The target is a DUF2642 domain-containing protein from Paenibacillus.

Target sequence: MIEELRIAAMYHQRVILTLQDGDLITGVVEMSTDPTRVKIRCIDGLVWVPYEDIVNVNRLITLH

Starting antibody Fv, numbered sequentially along each chain: VH: QVQLVQSGAEVKKPGASVKVSCKGSGYSSTTSVIHWVRQAPGQRLEWIGEINTKYGEALYNQKFKGRVTLTVDISASTAYMELSSLRSEDTAVYYCARFVYDGGGVEYIWGQGTLVTVSS VL: DVVMTQSPLSLPVTPGEPASISCRSSQSLVYSKGPRFLNWYLQKPGQSPQLLIYGVSKRASGVPDRFSGSGSGTDFTLKISRVEAEDVGVYYCMQNLQDPYTFGQGTKVEIK

Computed backbone of the complex, before any changes:
Amino acid sequence: MIEELRIAAMYHQRVILTLQDGDLITGVVEMSTDPTRVKIRCIDGLVWVPYEDIVNVNRLITLH
Amino acid sequence: QVQLVQSGAEVKKPGASVKVSCKGSGYSSTTSVIHWVRQAPGQRLEWIGEINTKYGEALYNQKFKGRVTLTVDISASTAYMELSSLRSEDTAVYYCARFVYDGGGVEYIWGQGTLVTVSS
Amino acid sequence: DVVMTQSPLSLPVTPGEPASISCRSSQSLVYSKGPRFLNWYLQKPGQSPQLLIYGVSKRASGVPDRFSGSGSGTDFTLKISRVEAEDVGVYYCMQNLQDPYTFGQGTKVEIK
């Protein structure tokens, strides 16, 4: 999971995060030095999501 | 219909503080971000900051850091912006805003605005 | 800060005719092949701003298809294919990629 988010940050990929409470967060993973949270840029703002809240990561890769 | 309802207009003296409220819905059920934006007379819109309603973390425009505090009361579905050490150039209409997702589209809901007047 | 520059600042229009508003950013607002972080807002007289376009080209819910957005890198355009009387007001572009988020000066659209 953390390695997948590091890859997404490296390539500026969009992800869908599934949280423990069932919420979904969609946004671009940004590079960050915070060891406990992932930085997600959404259309509605920047969200720092604790890794412990994430139960699934789906990387959205454009297929063309 | 989702709405953001702001507190009423305020007249303040330089050096005072003001706290503007923004009452909405759904602050506790999903991750959402409340933005604060102001517009001084004849000026462009200016972003003040944002707060995440689930995690309670705020980001501030550096211009206002040290003078602005953003908070949220999840149980009351109300966000707050407090601006301290007021100056005459802080006279503006202050707005709160958030994105709303309705399955097939995106809407950005704005409060009605709160006029803050700072005069001696 | 990313500086957003709009032109024109005043745009008198005749209903039924097309209109075009430019917005230039001092820095790129796009990841290479990823999402883009440029929004357009309309503030009608006496009202709060409303979102028209997000992500450069996506219309917000309820926005008529006569509104379209385009652009790349640092140059962005809002087009109204056929202006209606209800389209009057001040149009702002805004970037939400870099802190602080910043707006253009506004373009006042009015019926001539």

All structures and binding outcomes here are computed, not measured.

## Trial 1: heavy-chain N52G

Heavy-chain N52, in CDR-H2, only grazes target V47, and N52G removes its side chain. The mutation is predicted to weaken binding, so the starting Fv remains the working design. The variant cannot be placed reliably on the target. So faint a contact hardly explains the loss, though glycine may loosen the loop.

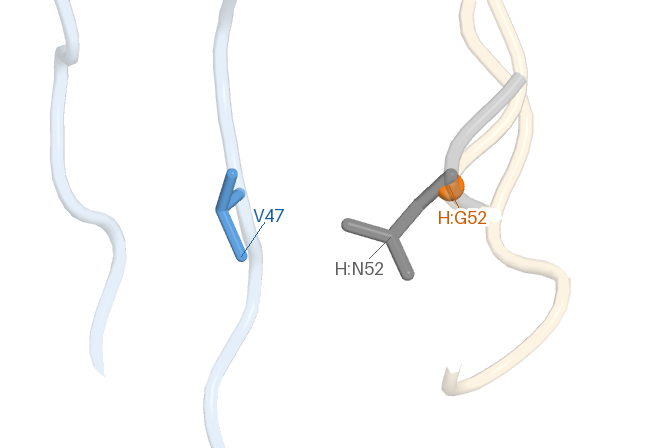
Heavy-chain N52G near target V47, with the old side chain gray, the new residue orange and the target blue. In every panel, a dashed line is a polar contact in that particular model; the description keeps to bonds found in a majority of the models.

## Trial 2: light-chain D99E

Light-chain D99E lengthens a CDR-L3 acid that has no lasting contact with the target. This is predicted to improve binding and enters the working design. E99 forms a salt bridge with target R41, probably because the extra methylene brings the charge within reach.

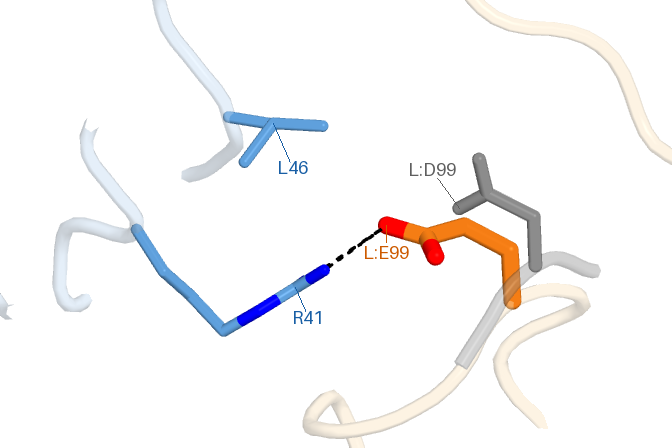
Light-chain D99E with target R41 and L46.

## Trial 3: heavy-chain Y101L and light-chain Y101W

Heavy-chain Y101L replaces a CDR-H3 ring resting on target I43, while light-chain Y101W replaces a CDR-L3 tyrosine hydrogen-bonded to target R41. Together they are predicted to impair binding, and neither is kept. No dependable structure emerges. Lost aromatic packing, a lost hydroxyl or the bulk of the indole could each be responsible.

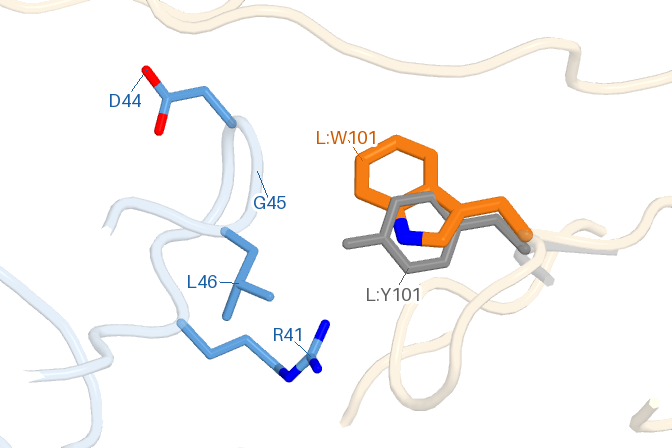
Light-chain Y101W with target R41, D44, G45 and L46.

## Trial 4: heavy-chain E50R

Heavy-chain E50, in CDR-H2, lies against target G45 and hydrogen-bonds to the backbone of target L46. Reversing its charge with E50R is predicted to destabilize the complex severely, so glutamate stays. The new contacts are uncertain, but arginine is probably too long for this close approach, and it cannot replace glutamate as a hydrogen-bond acceptor.

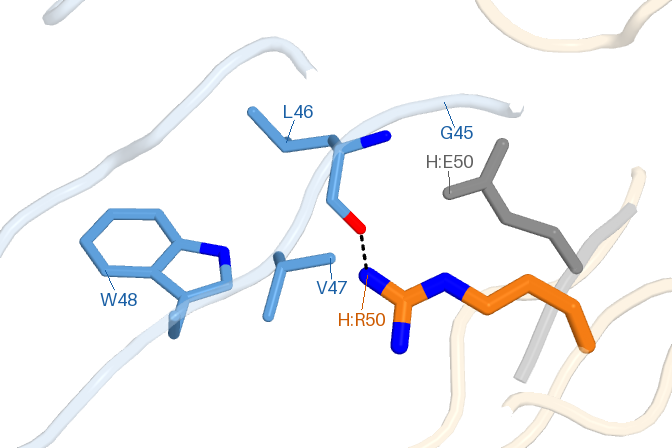
Heavy-chain E50R beside target G45 through W48.

## Trial 5: heavy-chain K54Q

Heavy-chain K54Q neutralizes a CDR-H2 lysine that forms a salt bridge with target D21. The mutation is predicted to weaken binding greatly and is dropped. There is no trustworthy pose to inspect, but with target D21 and D23 both nearby, this position likely needs a positive charge.

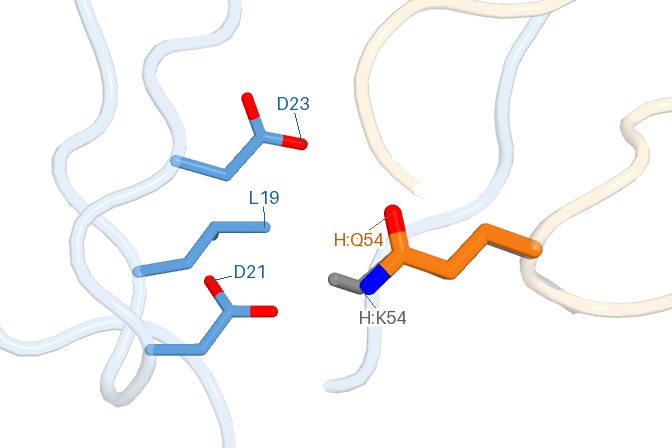
Heavy-chain K54Q laid onto the earlier design's pose, with target L19, D21 and D23.

## Trial 6: light-chain Y101D

Light-chain Y101D puts an acid in place of the tyrosine that hydrogen-bonds to target R41. It is predicted to impair binding, leaving the working design as it was. Where the variant sits is unclear. Aspartate could pair with arginine in principle, but it may be too short here and leave the ring's space empty.

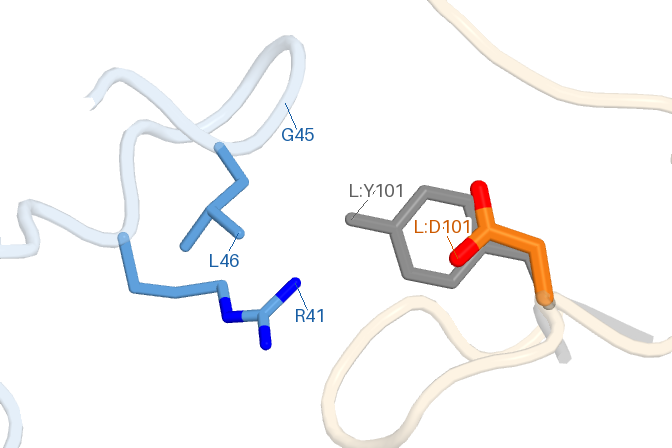
Light-chain Y101D with target R41, G45 and L46.

## Trial 7: heavy-chain E50T

Heavy-chain E50T puts a small, neutral residue where glutamate meets target G45 and the L46 backbone. Threonine is predicted to weaken binding, less drastically than arginine, and is not kept. Its contacts cannot be assigned, but it plausibly falls short of the backbone that glutamate reaches.

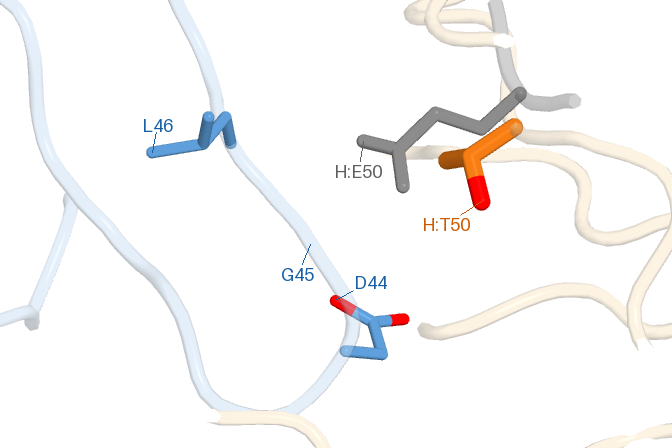
Heavy-chain E50T with target D44, G45 and L46.

## Trial 8: heavy-chain V33L

In CDR-H1, heavy-chain V33 rests against target D44 and G45, and V33L extends it by a carbon. The mutation is predicted to stabilize the complex and is carried forward.

Leucine keeps those contacts and reaches target V47, which heavy-chain Y55 no longer touches. Heavy-chain L59 also meets target W48, and light-chain Y101 meets target G45. The longer side chain seems to fill the space beside this loop and strand more fully.

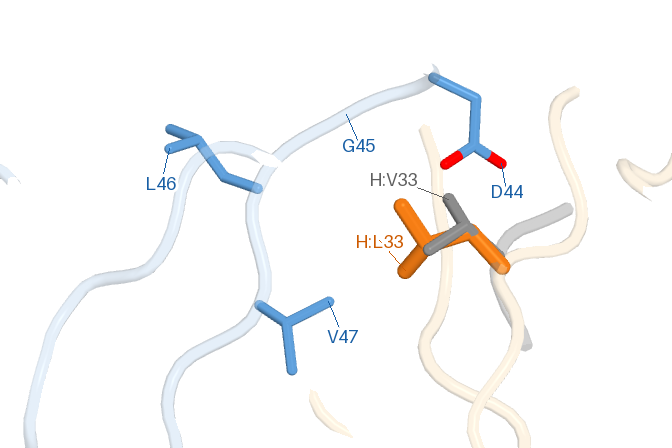
Heavy-chain V33L beside target D44 through V47.

## Trial 9: light-chain N96D

Light-chain N96, in CDR-L3, hydrogen-bonds through its backbone to target R41 and through its side chain to the backbone of target I43. N96D, which turns the amide into an acid, is predicted to impair binding severely and is discarded. No reliable pose results. Aspartate probably fails to donate the bond to I43, and it brings negative charge near target D44.

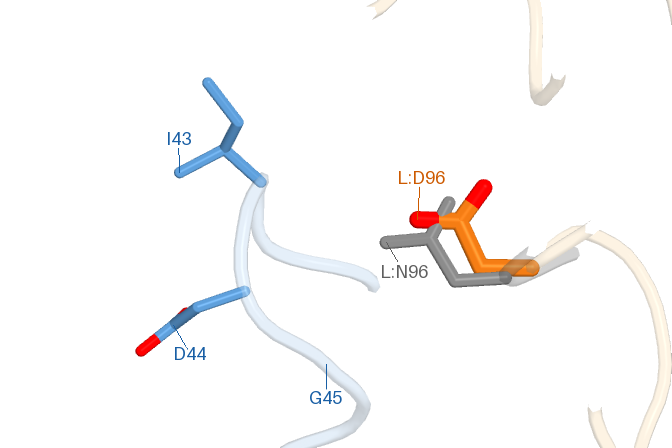
Light-chain N96D with target I43, D44 and G45.

## Trial 10: light-chain F37Y

Light-chain F37Y adds a hydroxyl to a CDR-L1 ring lying against target R41. Predicted to strengthen binding, it joins the working design. Tyrosine holds on to R41 and also touches target I43, suggesting that it extends the contact surface without disturbing the ring's fit.

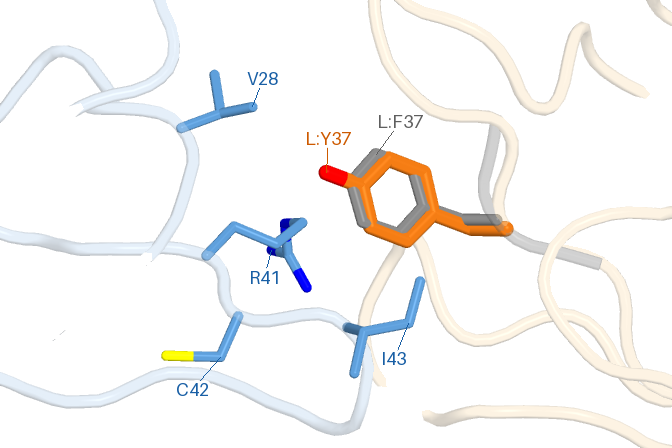
Light-chain F37Y with target V28, R41, C42 and I43.

## Trial 11: heavy-chain S32N and light-chain P35V

Heavy-chain S32N changes a CDR-H1 serine with no persistent target contact, and light-chain P35V changes a CDR-L1 proline that touches target V28. The pair is predicted to improve binding, and both are kept.

Heavy-chain N32 hydrogen-bonds to target D23, while light-chain V35 stays on V28. Heavy-chain T31 leaves target D23 and I25 to bond with target D44, against which heavy-chain H35 now also presses. Light-chain N96 loses its backbone bond to target R41. The rearranged polar network may account for the gain, but valine could contribute too, and the trial cannot separate them.

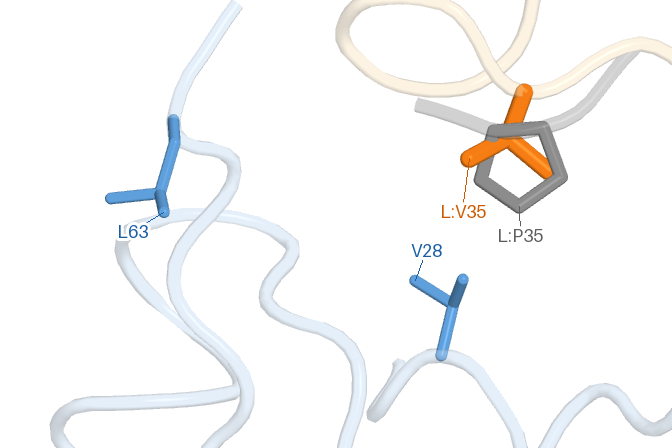
Light-chain P35V with target V28 and L63.

## Trial 12: heavy-chain Y55F

Heavy-chain Y55, in CDR-H2, sits against target P50 and hydrogen-bonds to target D53. Removing its hydroxyl with Y55F is predicted to destabilize the complex greatly, so tyrosine stays.

Phenylalanine touches target V49 and P50 but cannot bond to D53. The bonds from heavy-chain N32 to target D23 and from light-chain Y31 to target E30 also disappear, so the hydroxyl may help position the whole Fv.

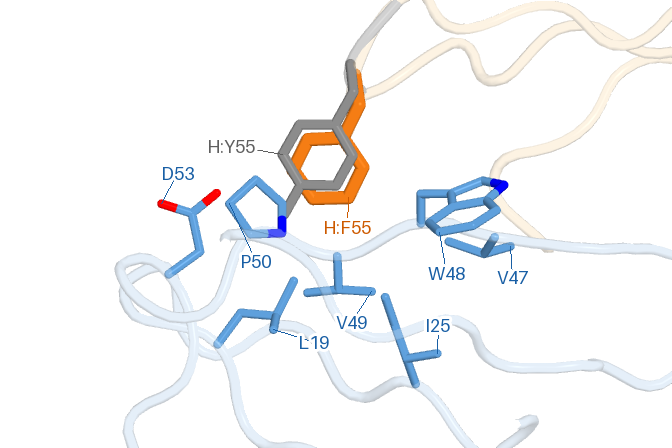
Heavy-chain Y55F among target residues including V49, P50 and D53.

## Trial 13: heavy-chain E50H and light-chain Y31G

Heavy-chain E50H replaces the glutamate at target G45 and L46. Light-chain Y31G removes a CDR-L1 ring that covers target V28 and E30 and hydrogen-bonds to the latter. The combination is predicted to weaken binding and is set aside.

Histidine keeps the bond to the L46 backbone and leans on L46 instead of G45. Glycine makes no lasting contact, and heavy-chain N32 loses its bond to target D23. From this trial alone, either mutation could be responsible.

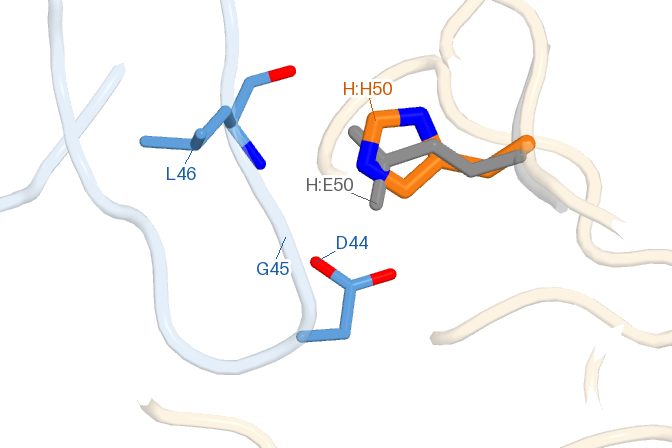
Heavy-chain E50H with target D44, G45 and L46.

## Trial 14: light-chain Y31G

Light-chain Y31G now comes alone, taking the tyrosine away from target V28 and E30. It is predicted to impair binding and is not adopted. Glycine again contacts nothing consistently, and although light-chain S32 gains a hydrogen bond to target H12, heavy-chain E50 slips off target G45. Losing the tyrosine could therefore explain the previous result, which leaves histidine's own effect unresolved.

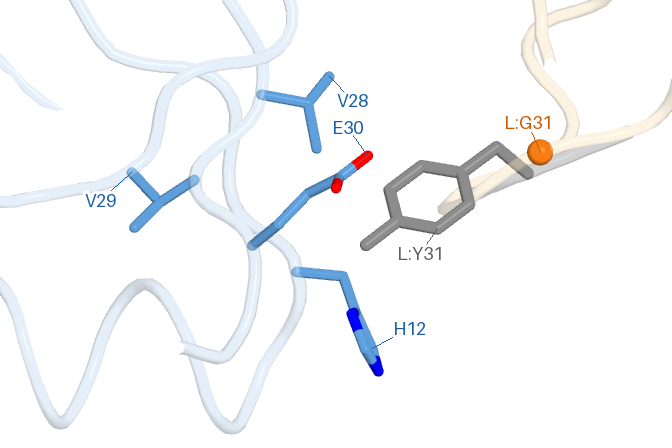
Light-chain Y31G with target H12, V28, V29 and E30.

## Trial 15: heavy-chain Y55W

Heavy-chain Y55W enlarges the ring that meets target P50 and bonds to target D53. Tryptophan is predicted to weaken binding, though less than phenylalanine, and the working design is unchanged.

The indole bonds to D53 and touches target L19, I25, V49 and P50, but heavy-chain N32 loses its bond to target D23. Keeping a donor probably limits the damage, while the added bulk may displace the neighboring loop.

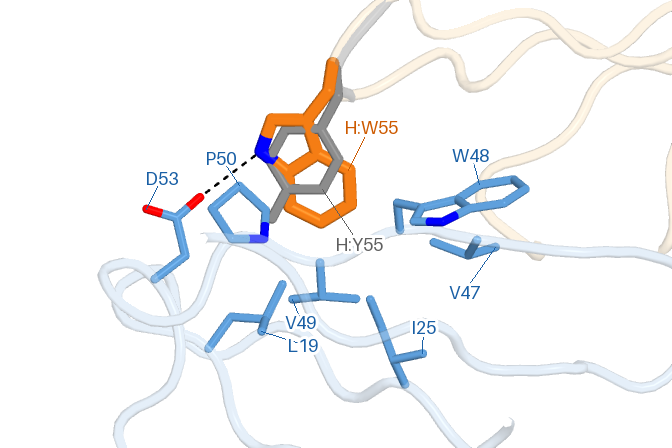
Heavy-chain Y55W among target residues including L19, I25, V49, P50 and D53.

## Trial 16: heavy-chain L33I and L59F

Heavy-chain L33I moves the branch point of the side chain touching target D44, G45 and V47, and heavy-chain L59F puts a ring where CDR-H2 meets target L46. These mutations are predicted to destabilize the complex severely, and both leucines stay.

Isoleucine keeps the same partners, and phenylalanine adds target W48. Heavy-chain T31 shifts from D44 to target I25 and V47, and heavy-chain Y55 also reaches V47. The hydrogen bonds from T31 to D44 and from heavy-chain N32 to target D23 are lost. Extra packing apparently fails to make up for them, though neither mutation can be singled out.

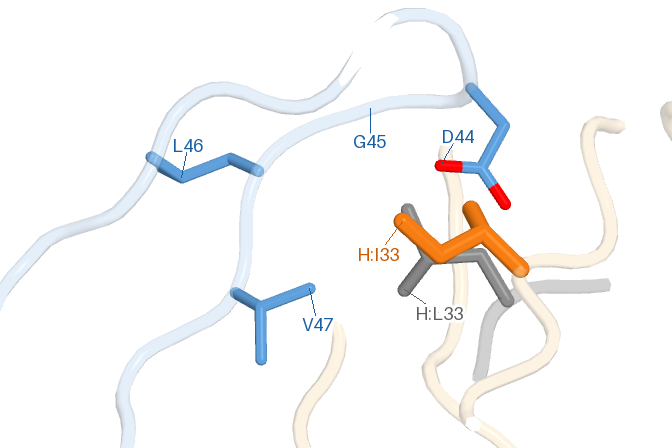
Heavy-chain L33I beside target D44 through V47.

## Trial 17: light-chain N96D

Light-chain N96D returns in the current working design, where the asparagine bonds only to the backbone of target I43. Once more it is predicted to weaken binding greatly and is rejected. The variant again has no dependable placement, but the repeat supports a need for a neutral hydrogen-bond donor here.

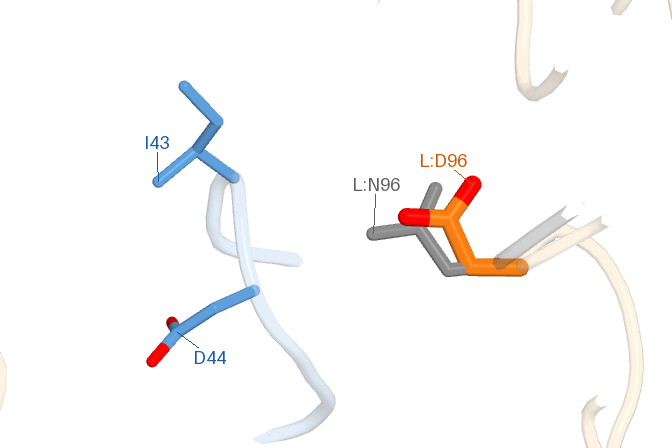
Light-chain N96D with target I43 and D44.

## The final design

The best design is that of trial 11, carrying heavy-chain S32N and V33L and light-chain P35V, F37Y and D99E. Together these are predicted to strengthen binding greatly over the start, and the interface is modelled with moderate confidence.

Final sequence: VH: QVQLVQSGAEVKKPGASVKVSCKGSGYSSTTNLIHWVRQAPGQRLEWIGEINTKYGEALYNQKFKGRVTLTVDISASTAYMELSSLRSEDTAVYYCARFVYDGGGVEYIWGQGTLVTVSS VL: DVVMTQSPLSLPVTPGEPASISCRSSQSLVYSKGVRYLNWYLQKPGQSPQLLIYGVSKRASGVPDRFSGSGSGTDFTLKISRVEAEDVGVYYCMQNLQEPYTFGQGTKVEIK

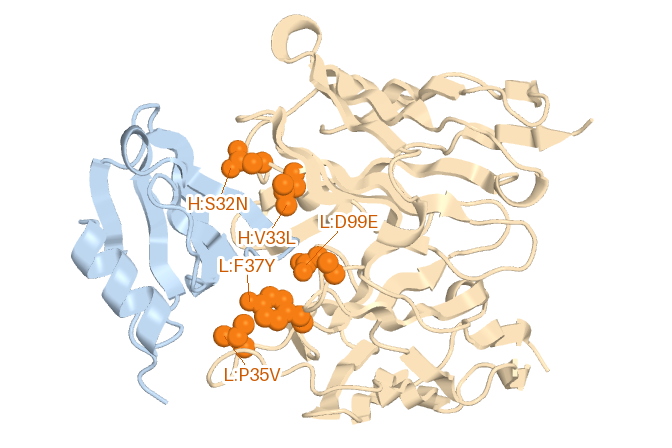
The final complex, with the target pale blue, the binder pale orange and side chains that differ from the start as orange spheres.

## What the target wants

The predictions favor a close fit around target R41 through V47. In the heavy chain, that means leucine at 33 and glutamate at 50, with T31 and H35 bonding to target D44, and F99 and V106 covering target I43. In the light chain, it means asparagine at 96, tyrosines at 37 and 101, and an acid at 99 long enough to reach target R41.

Around that center, the target's acids favor positive or hydrogen-donating partners: heavy-chain K54 for target D21 and D23, heavy-chain Y55 for target D53, and light-chain Y31 for target E30. Heavy-chain N32 fits this pattern, though it is supported only together with light-chain V35.

The predictions argue against arginine or threonine at heavy-chain 50, aspartate at light-chain 96 or 101, and glycine at heavy-chain 52 or light-chain 31. They also disfavor neutralizing heavy-chain K54, or gaining hydrophobic contact at the cost of the hydrogen bonds to the target's acids.